The target is a protein kinase-like domain-containing protein from Anthemideae.

Target sequence: MSLTWVRRLEISVGVAHALSFIHYDEPRDFSVIHRNIYSDIVYLNDEWEPKLSGFRRSMKIKASERHHSFDDGACPYTPGYVDSTLMETNTVNHKSDMYSFGIVLFEVLCGRESVIDSDSNKYLAPLAVTHYKEKTLNEIIDWDLWSQMDSQSFNIFAETAYACLNEERSKRPNIDEIVPRLEKALELQLEHQNALYYMS

Starting nanobody binder, numbered sequentially along the chain: QVQLVESGGGLVQAGGSLRLSCGASGTISDFNGLGWYRQASGKQRELVASILFDGFTFYADSVKGRFTISRDNAKNTVYLQMNSLKPEDTAVYYCKAVYIRRGKAYNYWGQGTQVTVSS

Predicted starting complex, target first:
Amino acid sequence: MSLTWVRRLEISVGVAHALSFIHYDEPRDFSVIHRNIYSDIVYLNDEWEPKLSGFRRSMKIKASERHHSFDDGACPYTPGYVDSTLMETNTVNHKSDMYSFGIVLFEVLCGRESVIDSDSNKYLAPLAVTHYKEKTLNEIIDWDLWSQMDSQSFNIFAETAYACLNEERSKRPNIDEIVPRLEKALELQLEHQNALYYMS
Amino acid sequence: QVQLVESGGGLVQAGGSLRLSCGASGTISDFNGLGWYRQASGKQRELVASILFDGFTFYADSVKGRFTISRDNAKNTVYLQMNSLKPEDTAVYYCKAVYIRRGKAYNYWGQGTQVTVSS
């Protein structure tokens, strides 16, 4: 789908708000870990407004314990969206959702699904991480999309997505930290497009 | 602009039932989440129940098994069925709706309806 950078930012911010609602919405005594975030559970209506779904595997936890790890049980996971800690320890916390969200952000940025069985780069995560570290993400972004991006908007978005993929859960940002970062990326892109209008 | 109006509160004996309604001026199927909150005198407002876009529901432990949240998209209304009421359920009950559009989250609150449970 050939969505504009502004629209992709709006979708990303919208999903971030939905996650913030389930992780940190106050006032309440509990928090929710989604446990199954991937692109197919993000529904887009006719106005391209994102709706988070797929809560059948969600876990309710005490808000005061949101930093604790919890036994995931024998719940199936979606390949390409879960971190190694889940696969090694069978535990989850809200930072598990942050990893999965980071994968979705890179899918939004790169315009491909996380897992493509027939591709020599089957998994998006290692591909995107490598390109981020080498400052070559533009090589896996459609040129038309890349040409739209304000550099500061892109940098904040890419840095945010990368931070979510930290192998150490404790080093990943909380969703409440992510929301303002993505909102800033959107704001900068809107200002960029307004400036281009006046220069033309 | 979305307006939410609660109704159905009142005085009820312990063990009784009430059904709260929340009518919305906006289409409720477009909201990202809908919920009921309550605030007892001198306490912080707390979440009681929520219903998400796909119909999935969450409940506070204090009401689980006794309260049921539901919605009727045709009537543009959210309900809270409250059974086996206890004096501890006495509070002002508020409806909340969350709408996400163009990268912004909008939170709409109703004015509240009083529920009083006598022993």

All structures and binding changes here are computed predictions, not measurements.

Problem: The binder's F53, in CDR2, rests against target Y43 and K51. Characterise the effect on binding of F to M at position 53.

Solution: Unfavourable: predicted binding suffers greatly, and the starting design remains the running best. The variant cannot be placed confidently on the target. Methionine is hydrophobic but flexible, and probably cannot replace a flat ring against these tyrosine and lysine side chains.

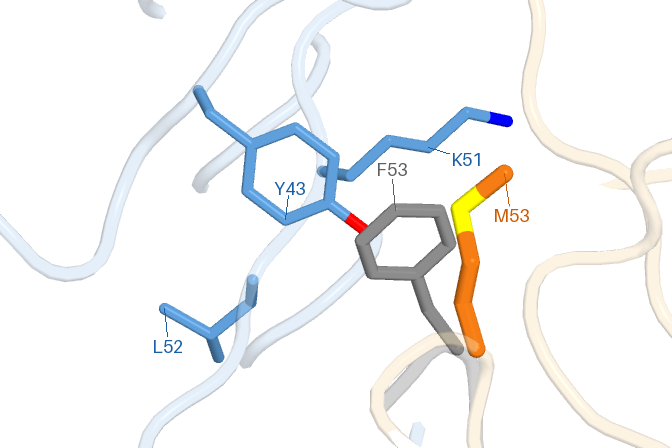
F to M at position 53, with the old side chain gray, the new one orange, and target Y43, K51 and L52 blue. Here and below, any dashes link polar atoms that lie close in one sampled model; the description keeps to bonds found in a majority of the models.

Problem: The binder's F58, in CDR2, lies against target F30, V32 and F55. If we swap F to W at position 58, does the binder hold on any differently?

Solution: Yes, its predicted hold weakens, so F58 stays. No reliable binding arrangement emerges. Tryptophan keeps the aromatic character, but its larger ring system may not fit this hydrophobic patch.

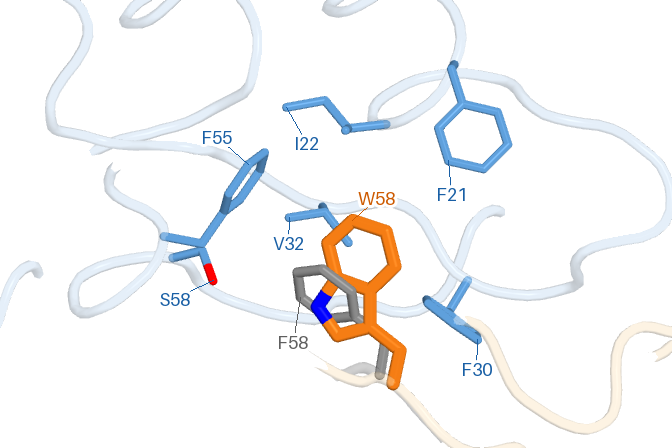
F to W at position 58, with target residues including F30, V32 and F55.

Problem: The binder's N32, in CDR1, hydrogen-bonds to target K51 and the P50 backbone, while its K96, in CDR3, forms a salt bridge with target D25. Would one anticipate weaker binding from N to Y at position 32 with K to Q at position 96?

Solution: Yes, weaker binding is predicted, and neither mutation is kept. The modelled complex is uncertain. Glutamine gives up the charge that pairs with target D25, and tyrosine may crowd a small polar site, so either could be responsible.

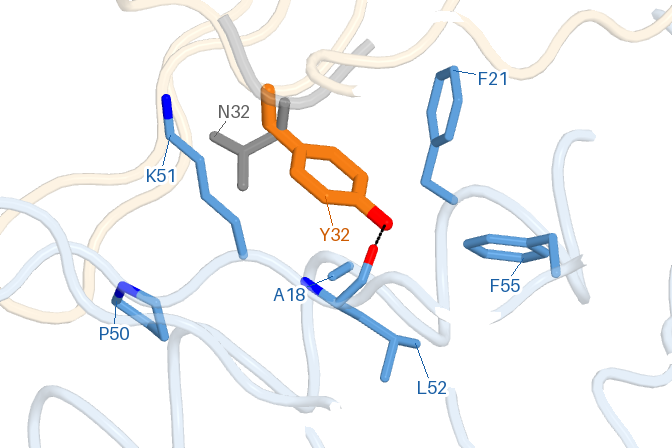
N to Y at position 32, with target residues including F21, P50 and K51.

Problem: Does F to L at position 53, replacing the binder ring that meets target Y43 and K51, weaken the interaction?

Solution: Yes, the predicted interaction weakens sharply, and F53 is retained. There is no dependable pose from which to read new contacts. Since leucine fares as poorly as methionine, this site seems to need aromatic shape as well as hydrophobicity.

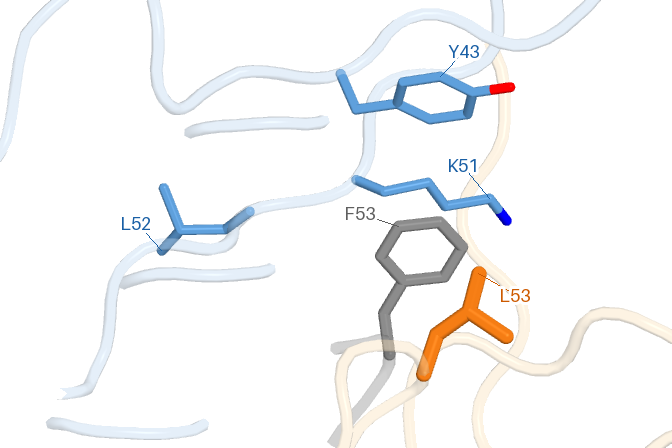
F to L at position 53, laid onto the earlier design's pose beside target Y43, K51 and L52.

Problem: The binder's Y59, in CDR2, hydrogen-bonds through its backbone to target K60. Does Y to A at position 59 make it hold on more tightly?

Solution: Seemingly not; its predicted grip stays similar, and the running best is unchanged. A59 keeps the backbone bond, which probably explains why the ring is dispensable. Elsewhere, binder Y37 shifts its packing from target P27 to E26, which binder W109 also touches.

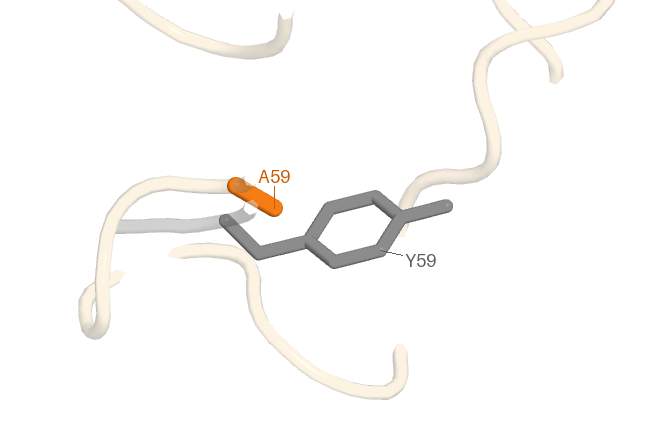
Y to A at position 59, with no target residue near enough to draw.

Problem: In CDR3, binder K96 forms a salt bridge with target D25, and binder R101 both lies against target E49 and pairs with its charge. Would K to R at position 96 with R to H at position 101 make the binder better?

Solution: Probably, yes: predicted binding improves, and this design becomes the running best. R96 preserves the salt bridge, while H101 stays against target E49 and hydrogen-bonds to it. Binder N32 loses its bond to target K51, and binder V98 its contact with target F21. Arginine's broad charged group or histidine's compact ring may fit its acidic partner better, but the contacts do not clearly explain the gain.

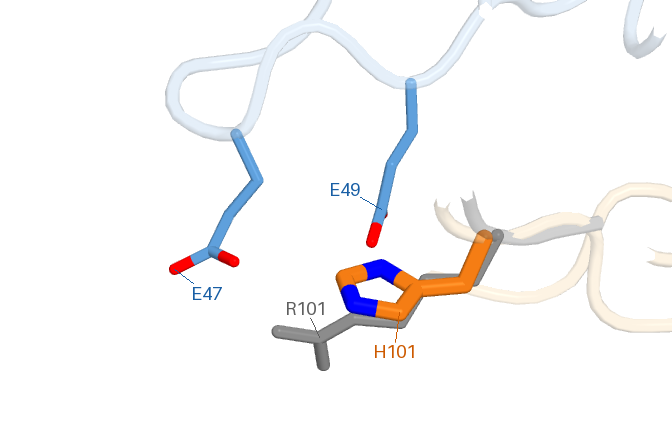
R to H at position 101, with target E47 and E49.

Problem: The binder's R102, in CDR3, touches target E10 and forms a salt bridge with it, though near the target's like-charged R7. Binder G103 only grazes target E10, V13, H17, E183 and L186. Characterise the effect of R to I at position 102 with G to M at position 103.

Solution: Unfavourable: computed binding suffers badly, and both mutations are dropped. The binder's placement becomes uncertain. Isoleucine cannot pair with target E10, and methionine may crowd the target helices or restrict a turn that needs glycine.

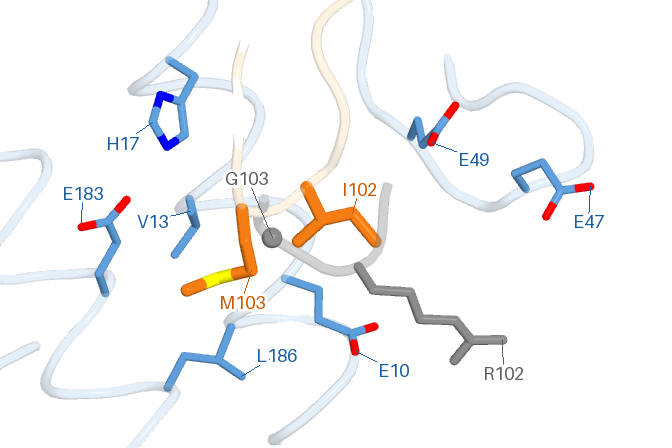
R to I at position 102 and G to M at position 103, with target residues including E10, V13 and H17.

Problem: Binder N32 hydrogen-bonds to the target's P50 backbone, and binder I100, in CDR3, nestles against target G14, H17 and A18. If we swap N to F at position 32 and I to R at position 100, does the binder hold on any differently?

Solution: Yes, it is predicted to lose much of its hold, so the running best stands. No trustworthy pose is found. Phenylalanine's side chain cannot make the hydrogen bond, and long, charged arginine probably suits the close-fitting helix surface poorly. Their separate effects are unknown.

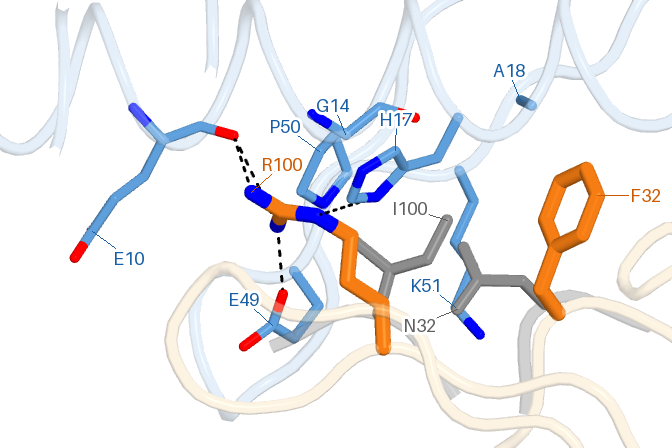
I to R at position 100 and N to F at position 32, with target residues including G14, H17, A18 and P50.

Problem: Binder D30, in CDR1, and Y59 make backbone hydrogen bonds to target K51 and K60, respectively. Would one anticipate that D to Q at position 30 with Y to D at position 59 binds less well than the running best?

Solution: No; better binding is predicted, and both mutations are carried forward. Both backbone bonds persist, Q30 adds a hydrogen bond to target N45, and D59 adds a salt bridge to target K60. Binder R96 and V98 also gain contact with target F21. Either new polar interaction could account for the improvement.

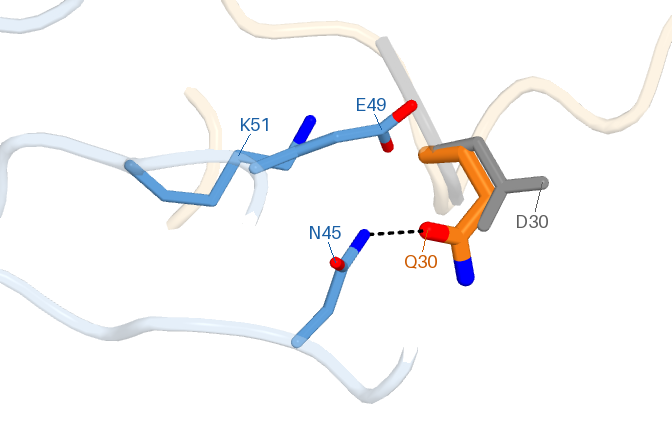
D to Q at position 30, with target N45, E49 and K51.

Problem: The binder's A105, in CDR3, touches target H17. Does A to M at position 105 weaken the interaction?

Solution: No, the modelled interaction tightens, and M105 joins the running best. It still meets target H17, and its longer side chain may cover that ring more fully. The gain comes even though binder L52, R96 and V98 lose contact with target F21.

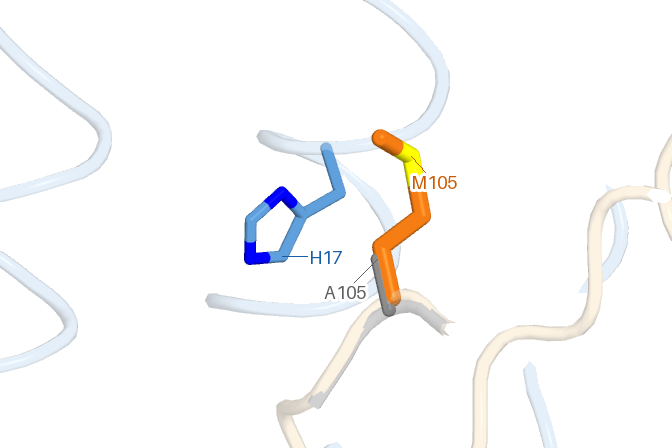
A to M at position 105, with target H17.

Problem: Binder G33 and L34, in CDR1, have no consistent contact with the target. Does a design with G to A at position 33 and L to V at position 34 hold on more tightly?

Solution: Seemingly yes, by prediction, and it becomes the running best. Binder A33 now meets target F21, as does binder V98 again, while binder F58 loses contact with target F55. V34 still has no steady partner. The added methyl group may fill a gap beside target F21, though an indirect contribution from V34 cannot be excluded.

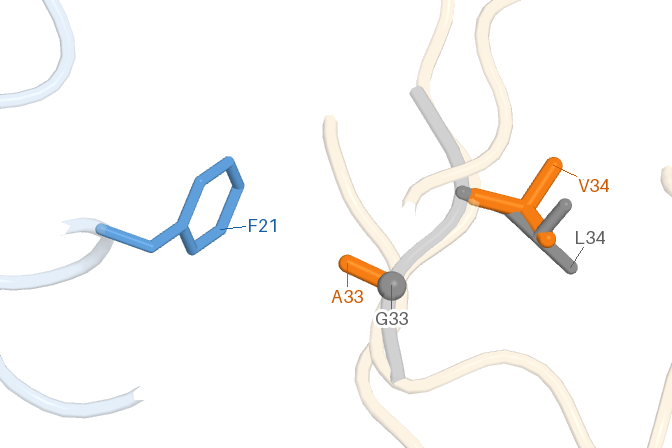
G to A at position 33 and L to V at position 34, with target F21.

Problem: In the running best, binder D59 now holds target K60 only by a backbone hydrogen bond, and binder R96 pairs with target D25. Would reverting D to Y at position 59 and R to K at position 96 make the binder better?

Solution: Probably not; predicted binding looks worse, so D59 and R96 remain. Both the backbone bond and the salt bridge survive, leaving the loss unexplained by contacts. At least one of the replaced side chains appears to help.

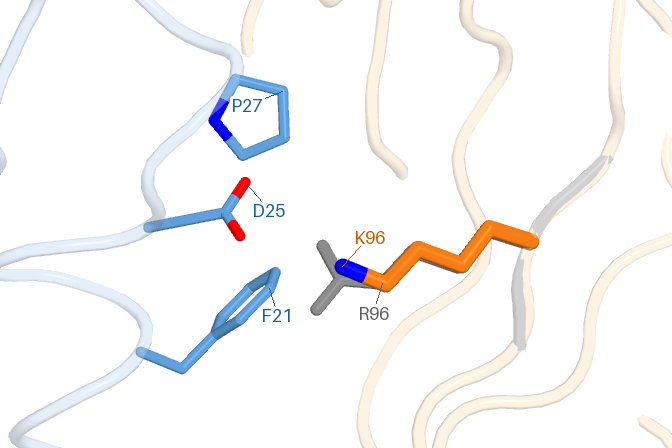
R to K at position 96, with target F21, D25 and P27.

Problem: Binder D54, in CDR2, touches target S53 and hydrogen-bonds to the target's G54 backbone, while binder R96 pairs with target D25. Characterise the effect of D to H at position 54 with R to K at position 96.

Solution: Unfavourable: predicted binding falls steeply, and neither mutation is adopted. K96 keeps the salt bridge, while H54 lies against target Y43 and S53 but lacks the backbone bond. Added contacts from binder N32 to target K51, and from binder F58 to target I22 and F55, do not compensate. The missing bond is a plausible cause, though K96 may contribute.

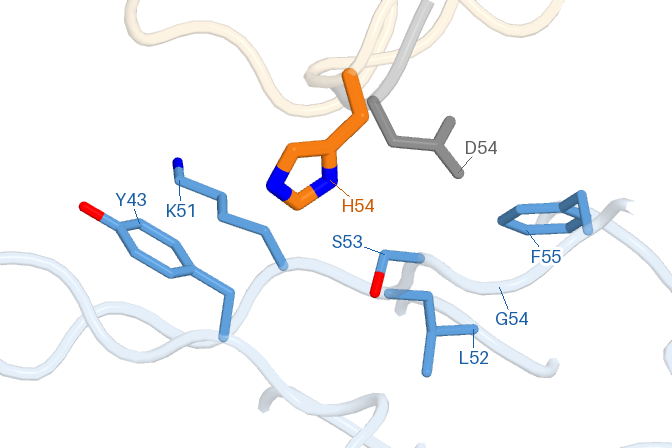
D to H at position 54, with target residues including Y43, S53 and G54.

Problem: In CDR2, binder L52 touches target F55, and binder F53 rests on target Y43 and K51. If we swap L to V at position 52 and F to D at position 53, does the binder hold on any differently?

Solution: Yes, its computed hold is far weaker, and the design is set aside. Binder V52 touches target L52 and F55. Binder D53 meets target K51 and L52, bonding to the latter's backbone, but leaves target Y43. Binder Q30 and Y99 lose target N45 and E49, respectively, although binder R102 gains a backbone bond to E49. Losing the ring probably hurts again, but the effect of V52 cannot be separated.

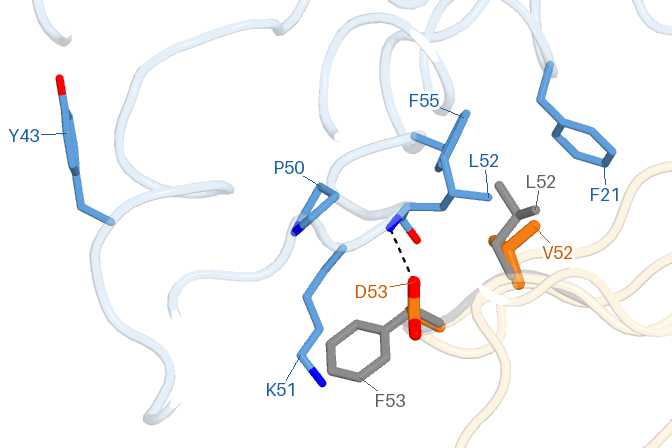
F to D at position 53 and L to V at position 52, with target residues including Y43, K51, L52 and F55.

Problem: Binder D59 bonds through its backbone to target K60, and binder G103 skims the target helices around E10, V13 and L186. Would one anticipate weaker binding from D to E at position 59 with G to W at position 103?

Solution: Yes, much weaker binding is expected, and the running best stands. E59 keeps the backbone bond, and W103 presses against target E10, V13 and L186. Binder N32 regains its bond to target K51, but binder R102 stops packing against target E10. Tryptophan's bulk may displace the loop, although E59 could share the blame.

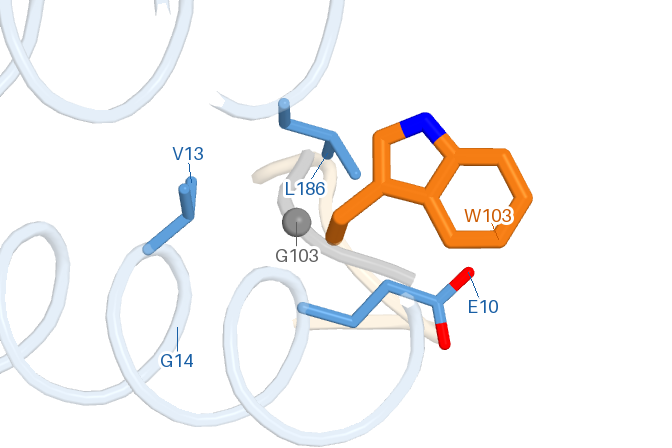
G to W at position 103, with target E10, V13, G14 and L186.

The best design overall carries Q30, A33, V34, D59, R96, H101 and M105. It has a confidently modelled interface and is predicted to bind far better than the start.

Final sequence: QVQLVESGGGLVQAGGSLRLSCGASGTISQFNAVGWYRQASGKQRELVASILFDGFTFDADSVKGRFTISRDNAKNTVYLQMNSLKPEDTAVYYCRAVYIHRGKMYNYWGQGTQVTVSS

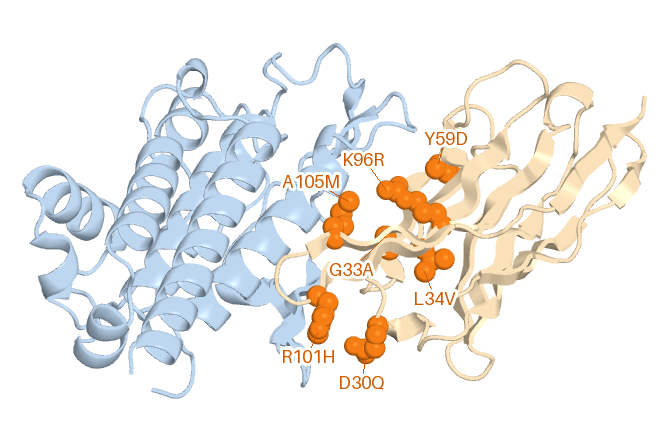
The final complex, with the target pale blue, the binder pale orange, and side chains that differ from the start as orange spheres.

Against this target, the predictions favour a hydrophobic CDR2: an aromatic F53 against target Y43 and K51, F58 against target F30, and binder L52 and F56 against target F55. Along the target helix bearing H17 and F21, they favour nonpolar side chains: binder A33, V98, I100 and M105. Only M105 shows its benefit as a lone mutation.

Around these, the favoured designs pair binder R96 with target D25, binder Y99 and H101 with target E49, binder Q30 with target N45, and acidic binder D59 and D61 with target K60. Small polar binder N32 and D54 bond to the target's backbone.

The predictions argue against losing the ring at binder position 53 or enlarging it at 58. Less certainly, since these mutations come in pairs, they disfavour bulk at binder positions 32, 54 and 103, a charge at 100, and loss of positive charge at 96 or 102.